# Designing a minibinder for an outer membrane beta-barrel protein

The target is an outer membrane protein beta-barrel domain-containing protein.

Target sequence: MKKLFTITMALIAFTVSAQNVTFGAKAGLNFASMTGDEADGLDGRTAFHLGVTAEIELSDSFSIQPELLYSGQGFTADNDVTGKVDYINIPVMAKFYVGDGFSLEAGPQIGFLASAKSEAGGESIDIKDALKSTDFALNLGAGYKLDSGLNFGLRYSIGLTDVPDGDSNGFKHSVLQLSVGFNF

Starting binder sequence: SKSEEYLRKIKFAFRVLLLVSEKEKKPSKASEFYVPLIKRFIKKVESKEVLERVLKAADEYIDYYEKYGGEEYKFFIRYMRKLRRFILKAIKER

Computed backbone of the complex, before any changes:
């Protein structure tokens, strides 16, 4: 009897916790560039992100949403030079619903370097071992969620990490994201 | 070998540095990414012999563009001379 009650209460607690979580997937465009101390000047790289989300509803108007994304980042430069720097990102977003499915969103992000290449003239080299393996960013954004589970997002990711490993002149990621997603 | 692998990466990165700094009227912002990257590759070369080949490659760029490149390559040459000094230091430490 006591063991059955204990197991039953644990299952009830787990079930109650799970009912406040909505899983989803999203994909979209990245307009990625780099920022630095001294001047604007690198052109952006248009790339993609793809991943999954878990929205944890804490109240009718507030959620915490961890995400797991593959994110294409980097820059382009003169004469068809491209820096491709791709991450596995884990944002943790605070979402404030302000009415009619609109939300304002902010949260920290940690990223893990998945791939890095410098490309020029149809050739490339791997530059992963010259870059830091982790990246930190602050995300700001807005979202719109339909009753069907279809959702849209606009997000600006402000990189806080100097991307080159070692001596650096303040090169950080800057990413504007447009997303479409589905909640299951 | 790993030193030969980095030699190829460094030579490619010298070409990228040329491409991003070509015809500059001011310091290239892209080269502020690639100069530190090339320095890190140089640090990873353990073979003194391979570093001497890196130096030869750098000198070939400097000699050519000082002679034939004109004013529009002055920032590329400046970056390459900075890298040349770094290569010489790395050779000395081996």
């Amino acid at each position: 009897m006591k063991k059955l009650f204990t197991i039953t209460m644990a299952l009830i607690a787990f079930t109650v916790s799970a009912q406040n979580v909505t899983f989803g997937a999203k994909a979209g465009l990245n307009f990625a560039s780099m920022t630095g101390d001294e001047a604007d000047g690198l052109d952006g790289r248009t790339a993609f992100h793809l991943g999954v989300t878990a929205e944890i509803e804490l109240s009718d108007s507030f959620s915490i949403q961890p995400e797991l994304l593959y994110s294409g980042q980097g820059f382009t430069a003169d004469n068809d030079v491209t820096g491709k720097v791709d991450y596995i990102n884990i944002p943790v977003m605070a979402k404030f619903y302000v009415g009619d499915g609109f939300s304002l969103e902010a949260g920290p992000q940690i990223g893990f370097l998945a791939s890095a290449k410098s490309e020029a003239g149809g050739e490339s080299i791997d530059i992963k071992d010259a870059l830091k393996s982790t990246d930190f960013a602050l995300n700001l954004g807005a979202g719109y969620k339909l009753d069907s589970g279809l959702n849209f997002g606009l997000r600006y990711s402000i990189g806080l990490t100097d991307v080159p490993d070692g001596d650096s002149n303040g090169f950080k990621h800057s990413v504007l994201q447009l997303s479409v997603g589905f909640n299951f | 070998s790993k030193s030969e692998e980095y030699l190829r990466k460094i030579k490619f990165a010298f070409r990228v540095l040329l491409l991003v700094s070509e015809k500059e009227k001011k310091p290239s912002k892209a080269s502020e990414f690639y100069v530190p990257l090339i320095k890190r590759f140089i640090k990873k070369v353990e073979s003194k012999e391979v570093l001497e080949r890196v130096l030869k490659a750098a000198d070939e760029y400097i000699d050519y563009y000082e002679k034939y490149g004109g004013e529009e390559y002055k920032f590329f040459i400046r970056y390459m001379r900075k890298l040349r000094r770094f290569i010489l230091k790395a050779i000395k430490e081996r």

All structures and effects on binding here are a computer model's predictions, plausible but never measured.

## Design 1

Problem: The binder's Y34, in helix 2, lies against target F75, V81 and S118 and hydrogen bonds to S118. Could you check whether Y to S at position 34 gives the target a stronger partner than the starting binder, our first incumbent?

Solution: No, a weaker one is predicted, and the incumbent stays. The model cannot place this binder reliably. Serine keeps a hydroxyl but is probably too short to replace the ring's contacts.

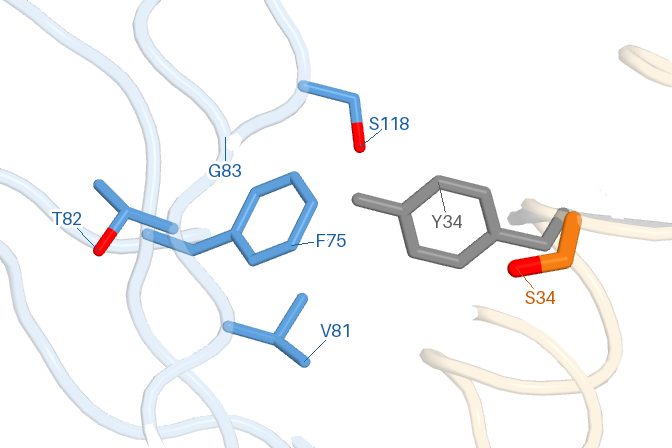
Y to S at position 34, with the old side chain gray, the new one orange, and target residues including F75, V81 and S118 blue. Only one of the repeated predictions is pictured each time, with dashes for its possible hydrogen bonds; some don't hold up in repeat predictions, and the text doesn't count them.

## Design 2

Problem: The binder's P36, in helix 2, grazes target D167. Does P to S at position 36 render the binder less effective?

Solution: No, it is predicted to be about equally effective, so proline stays. Serine hydrogen bonds to the backbone of D167, and binder F12 and K29 add contacts. The new bond may merely replace one with water.

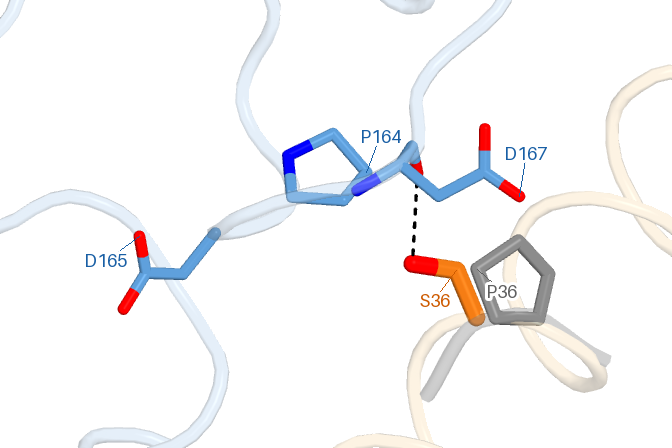
P to S at position 36, beside target P164, D165 and D167.

## Design 3

Problem: The binder's E22 sits in a loop and brushes target N79. Can you tell me whether E to M at position 22 leaves binding better or worse?

Solution: Neither; predicted binding is about equal, and the incumbent stands. Methionine also just skims N79, suggesting that this position contributes little whether charged or nonpolar.

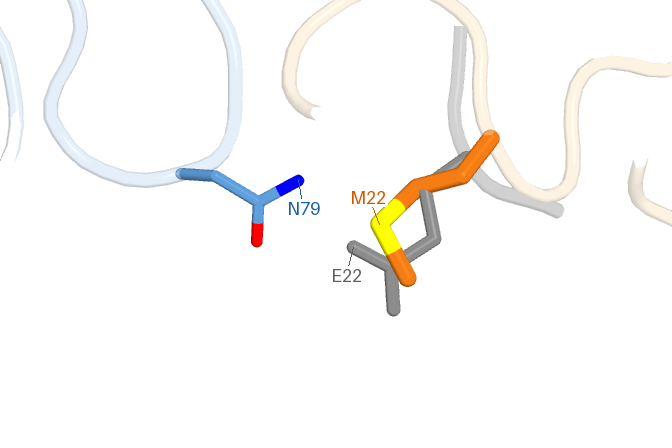
E to M at position 22, beside target N79.

## Design 4

Problem: The binder's F41, in helix 2, rests on target I127 and A130. Would F to S at position 41 give the target a stronger partner?

Solution: No, a far weaker one in the prediction, and the change is dropped. No dependable bound arrangement emerges. A small polar side chain probably cannot cover this hydrophobic patch.

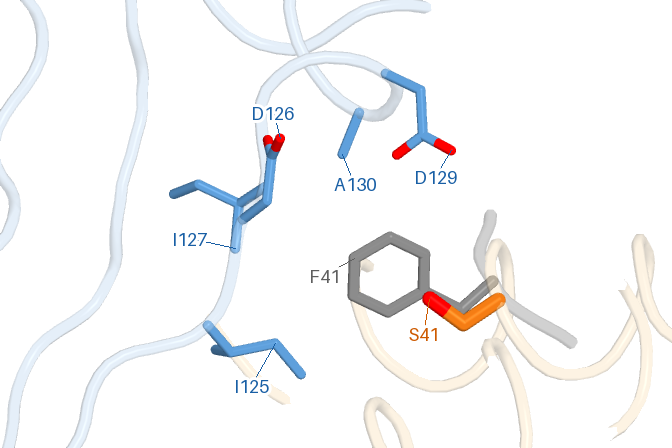
F to S at position 41, near target I125, I127 and A130.

## Design 5

Problem: The binder still has F41 against target I127 and A130. Does F to M at position 41 make it less effective?

Solution: Yes, it is computed to be less effective, so phenylalanine remains. The binder's placement is again uncertain. Methionine is hydrophobic too, which suggests that the ring's breadth and rigidity also matter.

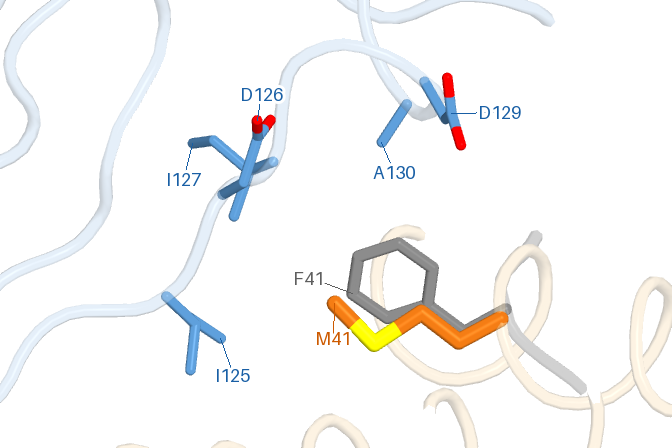
F to M at position 41, near target I125, I127 and A130.

## Design 6

Problem: The binder's R40, in helix 2, leans on target A130. Does R to W at position 40 leave binding better or worse than the incumbent's?

Solution: Better, by prediction, and this becomes the incumbent. Tryptophan covers target D129 as well as A130. Binder F12 gains target S118 and E119, and binder F41 gains target I125, while binder Y6 and L37 lose D129 and A130 respectively. The broad indole probably offers more packing surface, though the surrounding adjustments may contribute.

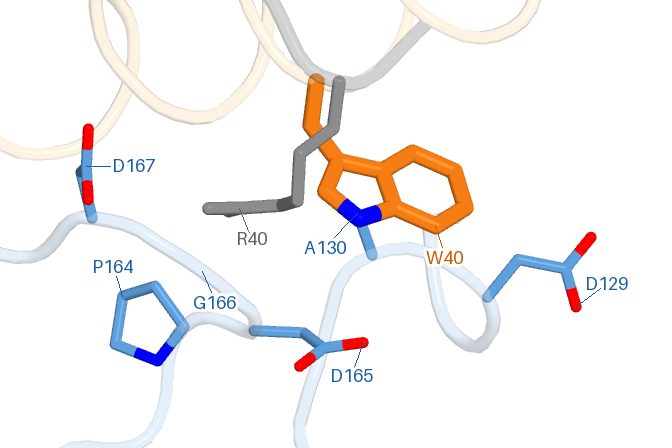
R to W at position 40, near target D129, A130 and D165.

## Design 7

Problem: The binder's A30, in helix 2, only just reaches target L42 and A77. Could you check whether A to F at position 30 makes a stronger partner?

Solution: No, a much weaker one is predicted, so alanine stays. The ring meets target L42, F75 and A77, but binder Y34 loses F75 and binder F33 loses target I127, among other rearrangements. The added bulk may crowd aromatic neighbours that already fit well.

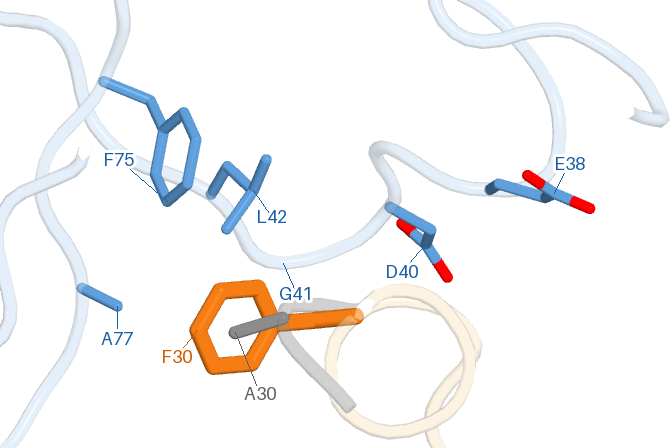
A to F at position 30, near target L42, F75 and A77.

## Design 8

Problem: The binder's K9, in helix 1, lies along target I125 and hydrogen bonds to the backbone of target D126. Does K to M at position 9 render the binder less effective?

Solution: Yes, far less effective in the model, and lysine is retained. Methionine keeps the I125 contact but loses the hydrogen bond, and binder F41 parts from I125. Contacts gained elsewhere apparently cannot make up for the missing amino group.

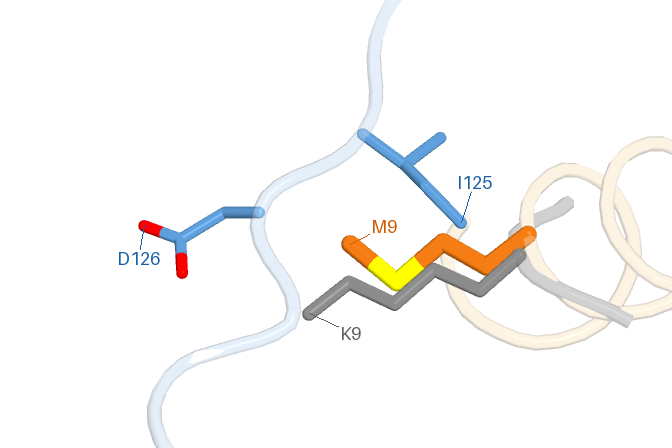
K to M at position 9, beside target I125 and D126.

## Design 9

Problem: The binder's Y34 still touches target F75 and V81 and hydrogen bonds to target S118. Can you tell me whether Y to I at position 34 leaves binding better or worse?

Solution: Far worse, according to the prediction, and the incumbent holds. The model finds no convincing complex. Since neither serine nor isoleucine substitutes, the site probably needs tyrosine's long, flat shape, perhaps together with its hydroxyl.

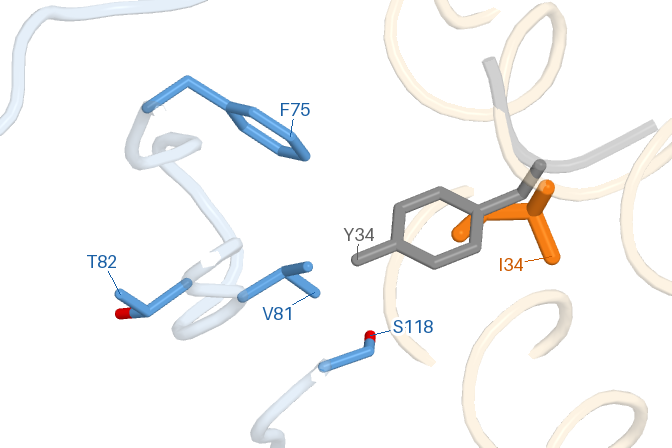
Y to I at position 34, near target F75, V81 and S118.

## Design 10

Problem: The binder's K9 contacts target I125 and the backbone of target D126. Would K to H at position 9 give the target a stronger partner?

Solution: No, a weaker one is expected, and the change is set aside. Histidine touches I125 but makes no bond to D126. Although it can donate hydrogen bonds, it probably lacks lysine's reach.

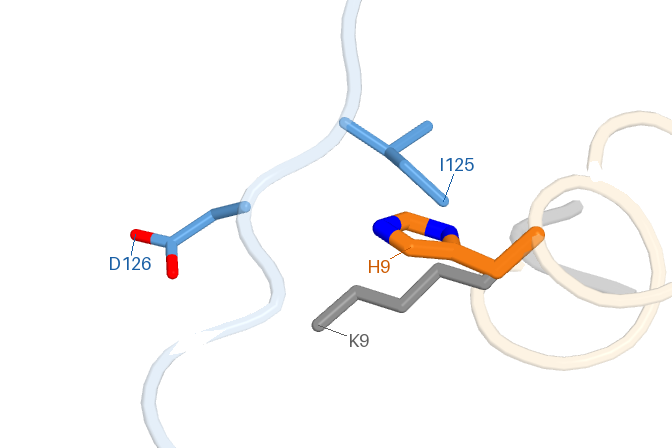
K to H at position 9, beside target I125 and D126.

## Design 11

Problem: The binder's L37, in helix 2, sits against target I127. Does L to M at position 37 make the binder less effective?

Solution: Yes, modelled binding is weaker, so leucine stays. Methionine reaches both I127 and target A130, and binder F41 moves from target I125 onto that same pair. The wider contact does not explain the decline; leucine's branched, less flexible shape may simply fit better.

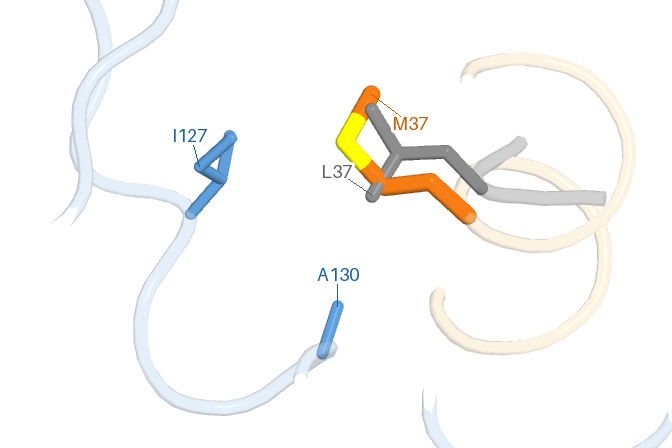
L to M at position 37, beside target I127 and A130.

## Design 12

Problem: The binder's F12, in helix 1, spreads across target strand residues S118, E119, A120, E123, S124 and I125. Does F to N at position 12 leave binding better or worse?

Solution: Neither; computed binding is about equal, and the incumbent remains. Asparagine only grazes E123, S124 and I125, and the binder shifts. Its V16 trades target V81 for E123 and I125, while a backbone hydrogen bond to target N79 passes from binder L19 to V20. This resettling may compensate for the missing ring.

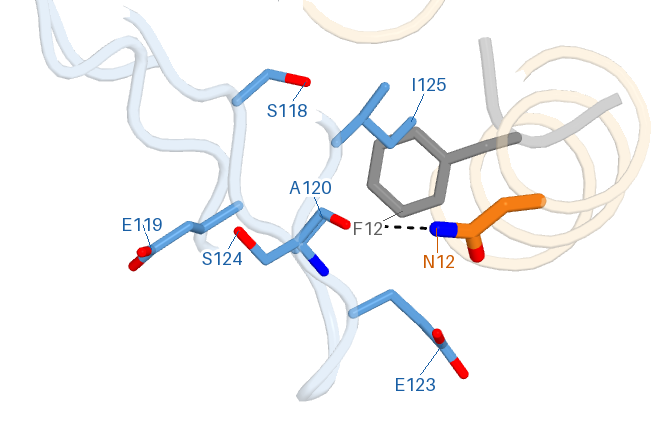
F to N at position 12, near target S118, A120, E123 and I125.

## Design 13

Problem: The binder's K9 runs along target I125 to bond with the target backbone at D126. Could you check whether K to R at position 9 makes a stronger partner than the incumbent?

Solution: No, the model predicts a weaker one, and lysine stays. Arginine keeps I125 and forms a salt bridge with target D129, which also gains a hydrogen bond from binder Y6. As with methionine and histidine, however, the D126 bond disappears, suggesting that it matters more than positive charge alone.

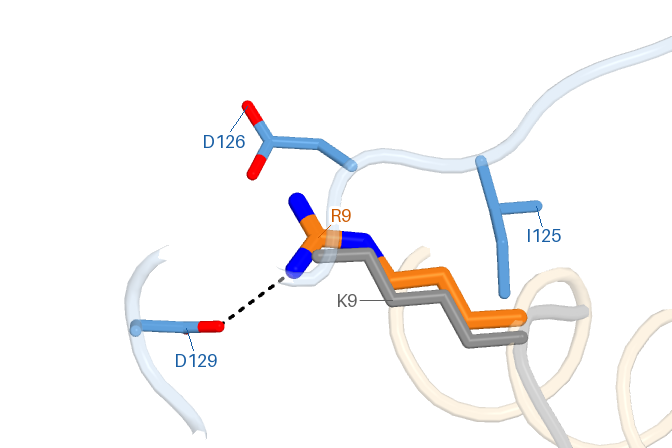
K to R at position 9, beside target I125, D126 and D129.

## Design 14

Problem: In the incumbent, binder F41 rests on target I125. Does F to I at position 41 render the binder less effective?

Solution: Yes, it is predicted to be much less effective, and the change is discarded. Isoleucine has no lasting contact with the target. It is probably too short to span the gap that the ring fills.

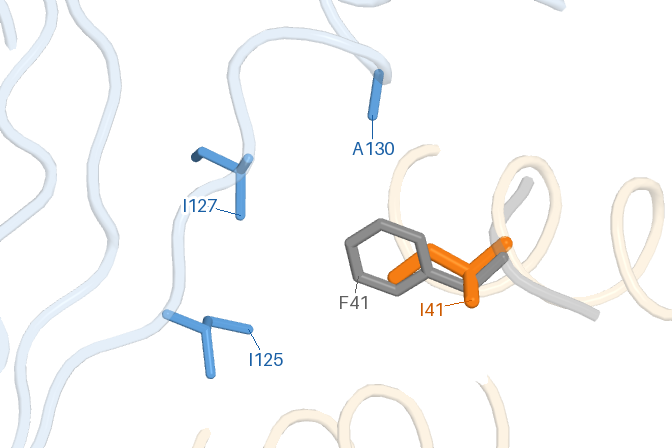
F to I at position 41, near target I125, I127 and A130.

## Design 15

Problem: The binder's L37 presses against target I127. Can you tell me whether L to G at position 37 leaves binding better or worse?

Solution: Much worse, as modelled, so the incumbent is unchanged. No trustworthy placement is found. Glycine removes the hydrophobic side chain and may also loosen helix 2.

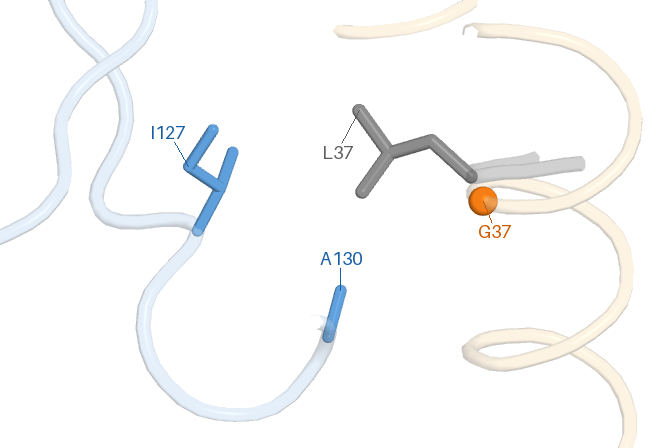
L to G at position 37, beside target I127 and A130.

## Design 16

Problem: The binder's V16, in helix 1, nestles against target V81. Would V to R at position 16 give the target a stronger partner?

Solution: No, a far weaker one is predicted, and valine stays. The model cannot settle on a complex. A long, charged side chain probably fits poorly in this compact nonpolar contact.

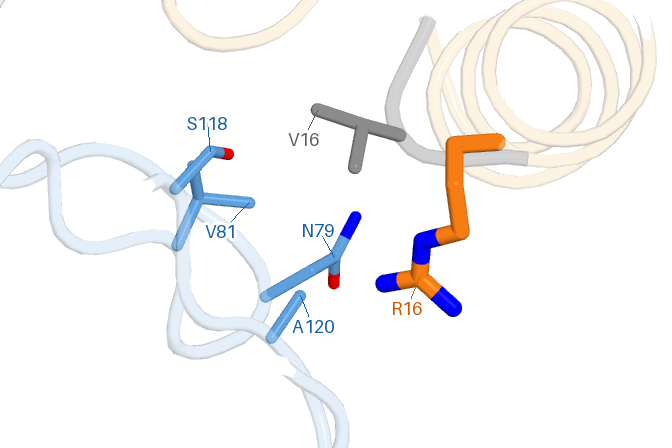
V to R at position 16, near target N79, V81, S118 and A120.

## Design 17

Problem: The binder's R15, in helix 1, forms a salt bridge with target E123. Does R to N at position 15 make the binder less effective?

Solution: No, it is predicted to be more effective and becomes the incumbent. Asparagine makes no persistent target contact, but binder Y6 regains its hydrogen bond to target D129, binder F33 meets target M34, and binder F41 meets target I127. The local contacts do not explain the gain; releasing the salt bridge may let the binder seat better elsewhere.

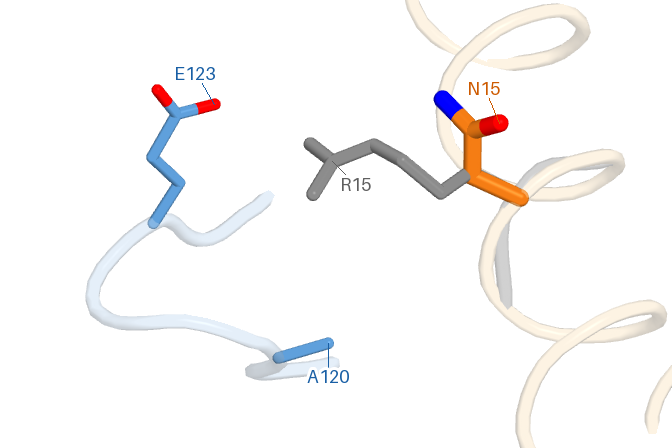
R to N at position 15, near target A120 and E123.

## What this target wants from a binder

The best binder is design 17, which carries R to W at position 40 and R to N at position 15. It is predicted to bind far better than the start, with a confidently modelled interface.

Final binder sequence: SKSEEYLRKIKFAFNVLLLVSEKEKKPSKASEFYVPLIKWFIKKVESKEVLERVLKAADEYIDYYEKYGGEEYKFFIRYMRKLRRFILKAIKER

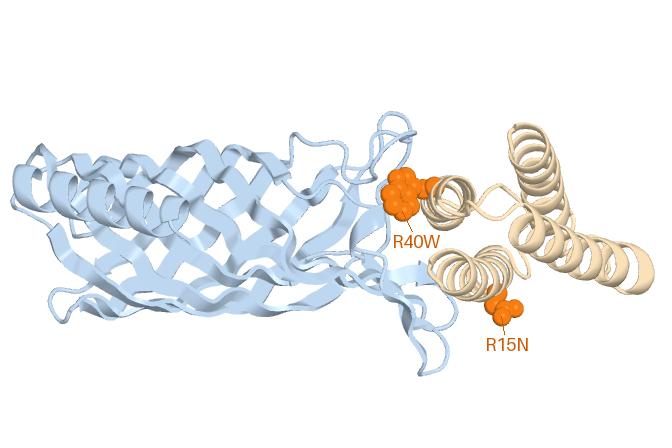
The final complex, with the target pale blue, the binder pale orange, and the changed binder side chains N15 and W40 as orange spheres.

The predictions favor an aromatic, hydrophobic face on binder helix 2. They prefer tyrosine at 34 against target F75, V81 and S118, leucine at 37 and phenylalanine at 41 against target I127, and tryptophan at 40 over target D129, A130 and D165. Binder F33, never varied here, extends this face to target M34, F75, P164 and F171.

On helix 1, they favor lysine at 9 for its bond to the target's D126 backbone, a compact nonpolar residue at 16 against target V81, and asparagine over arginine at 15. Binder positions 12, 22 and 36 each tolerate the one alternative tried.

The predictions argue against a bulky ring at binder position 30, arginine at 16, and the tested replacements for binder K9, Y34, L37 and F41, even chemically similar ones. They also caution against pursuing a new salt bridge or extra packing at the expense of contacts that already fit.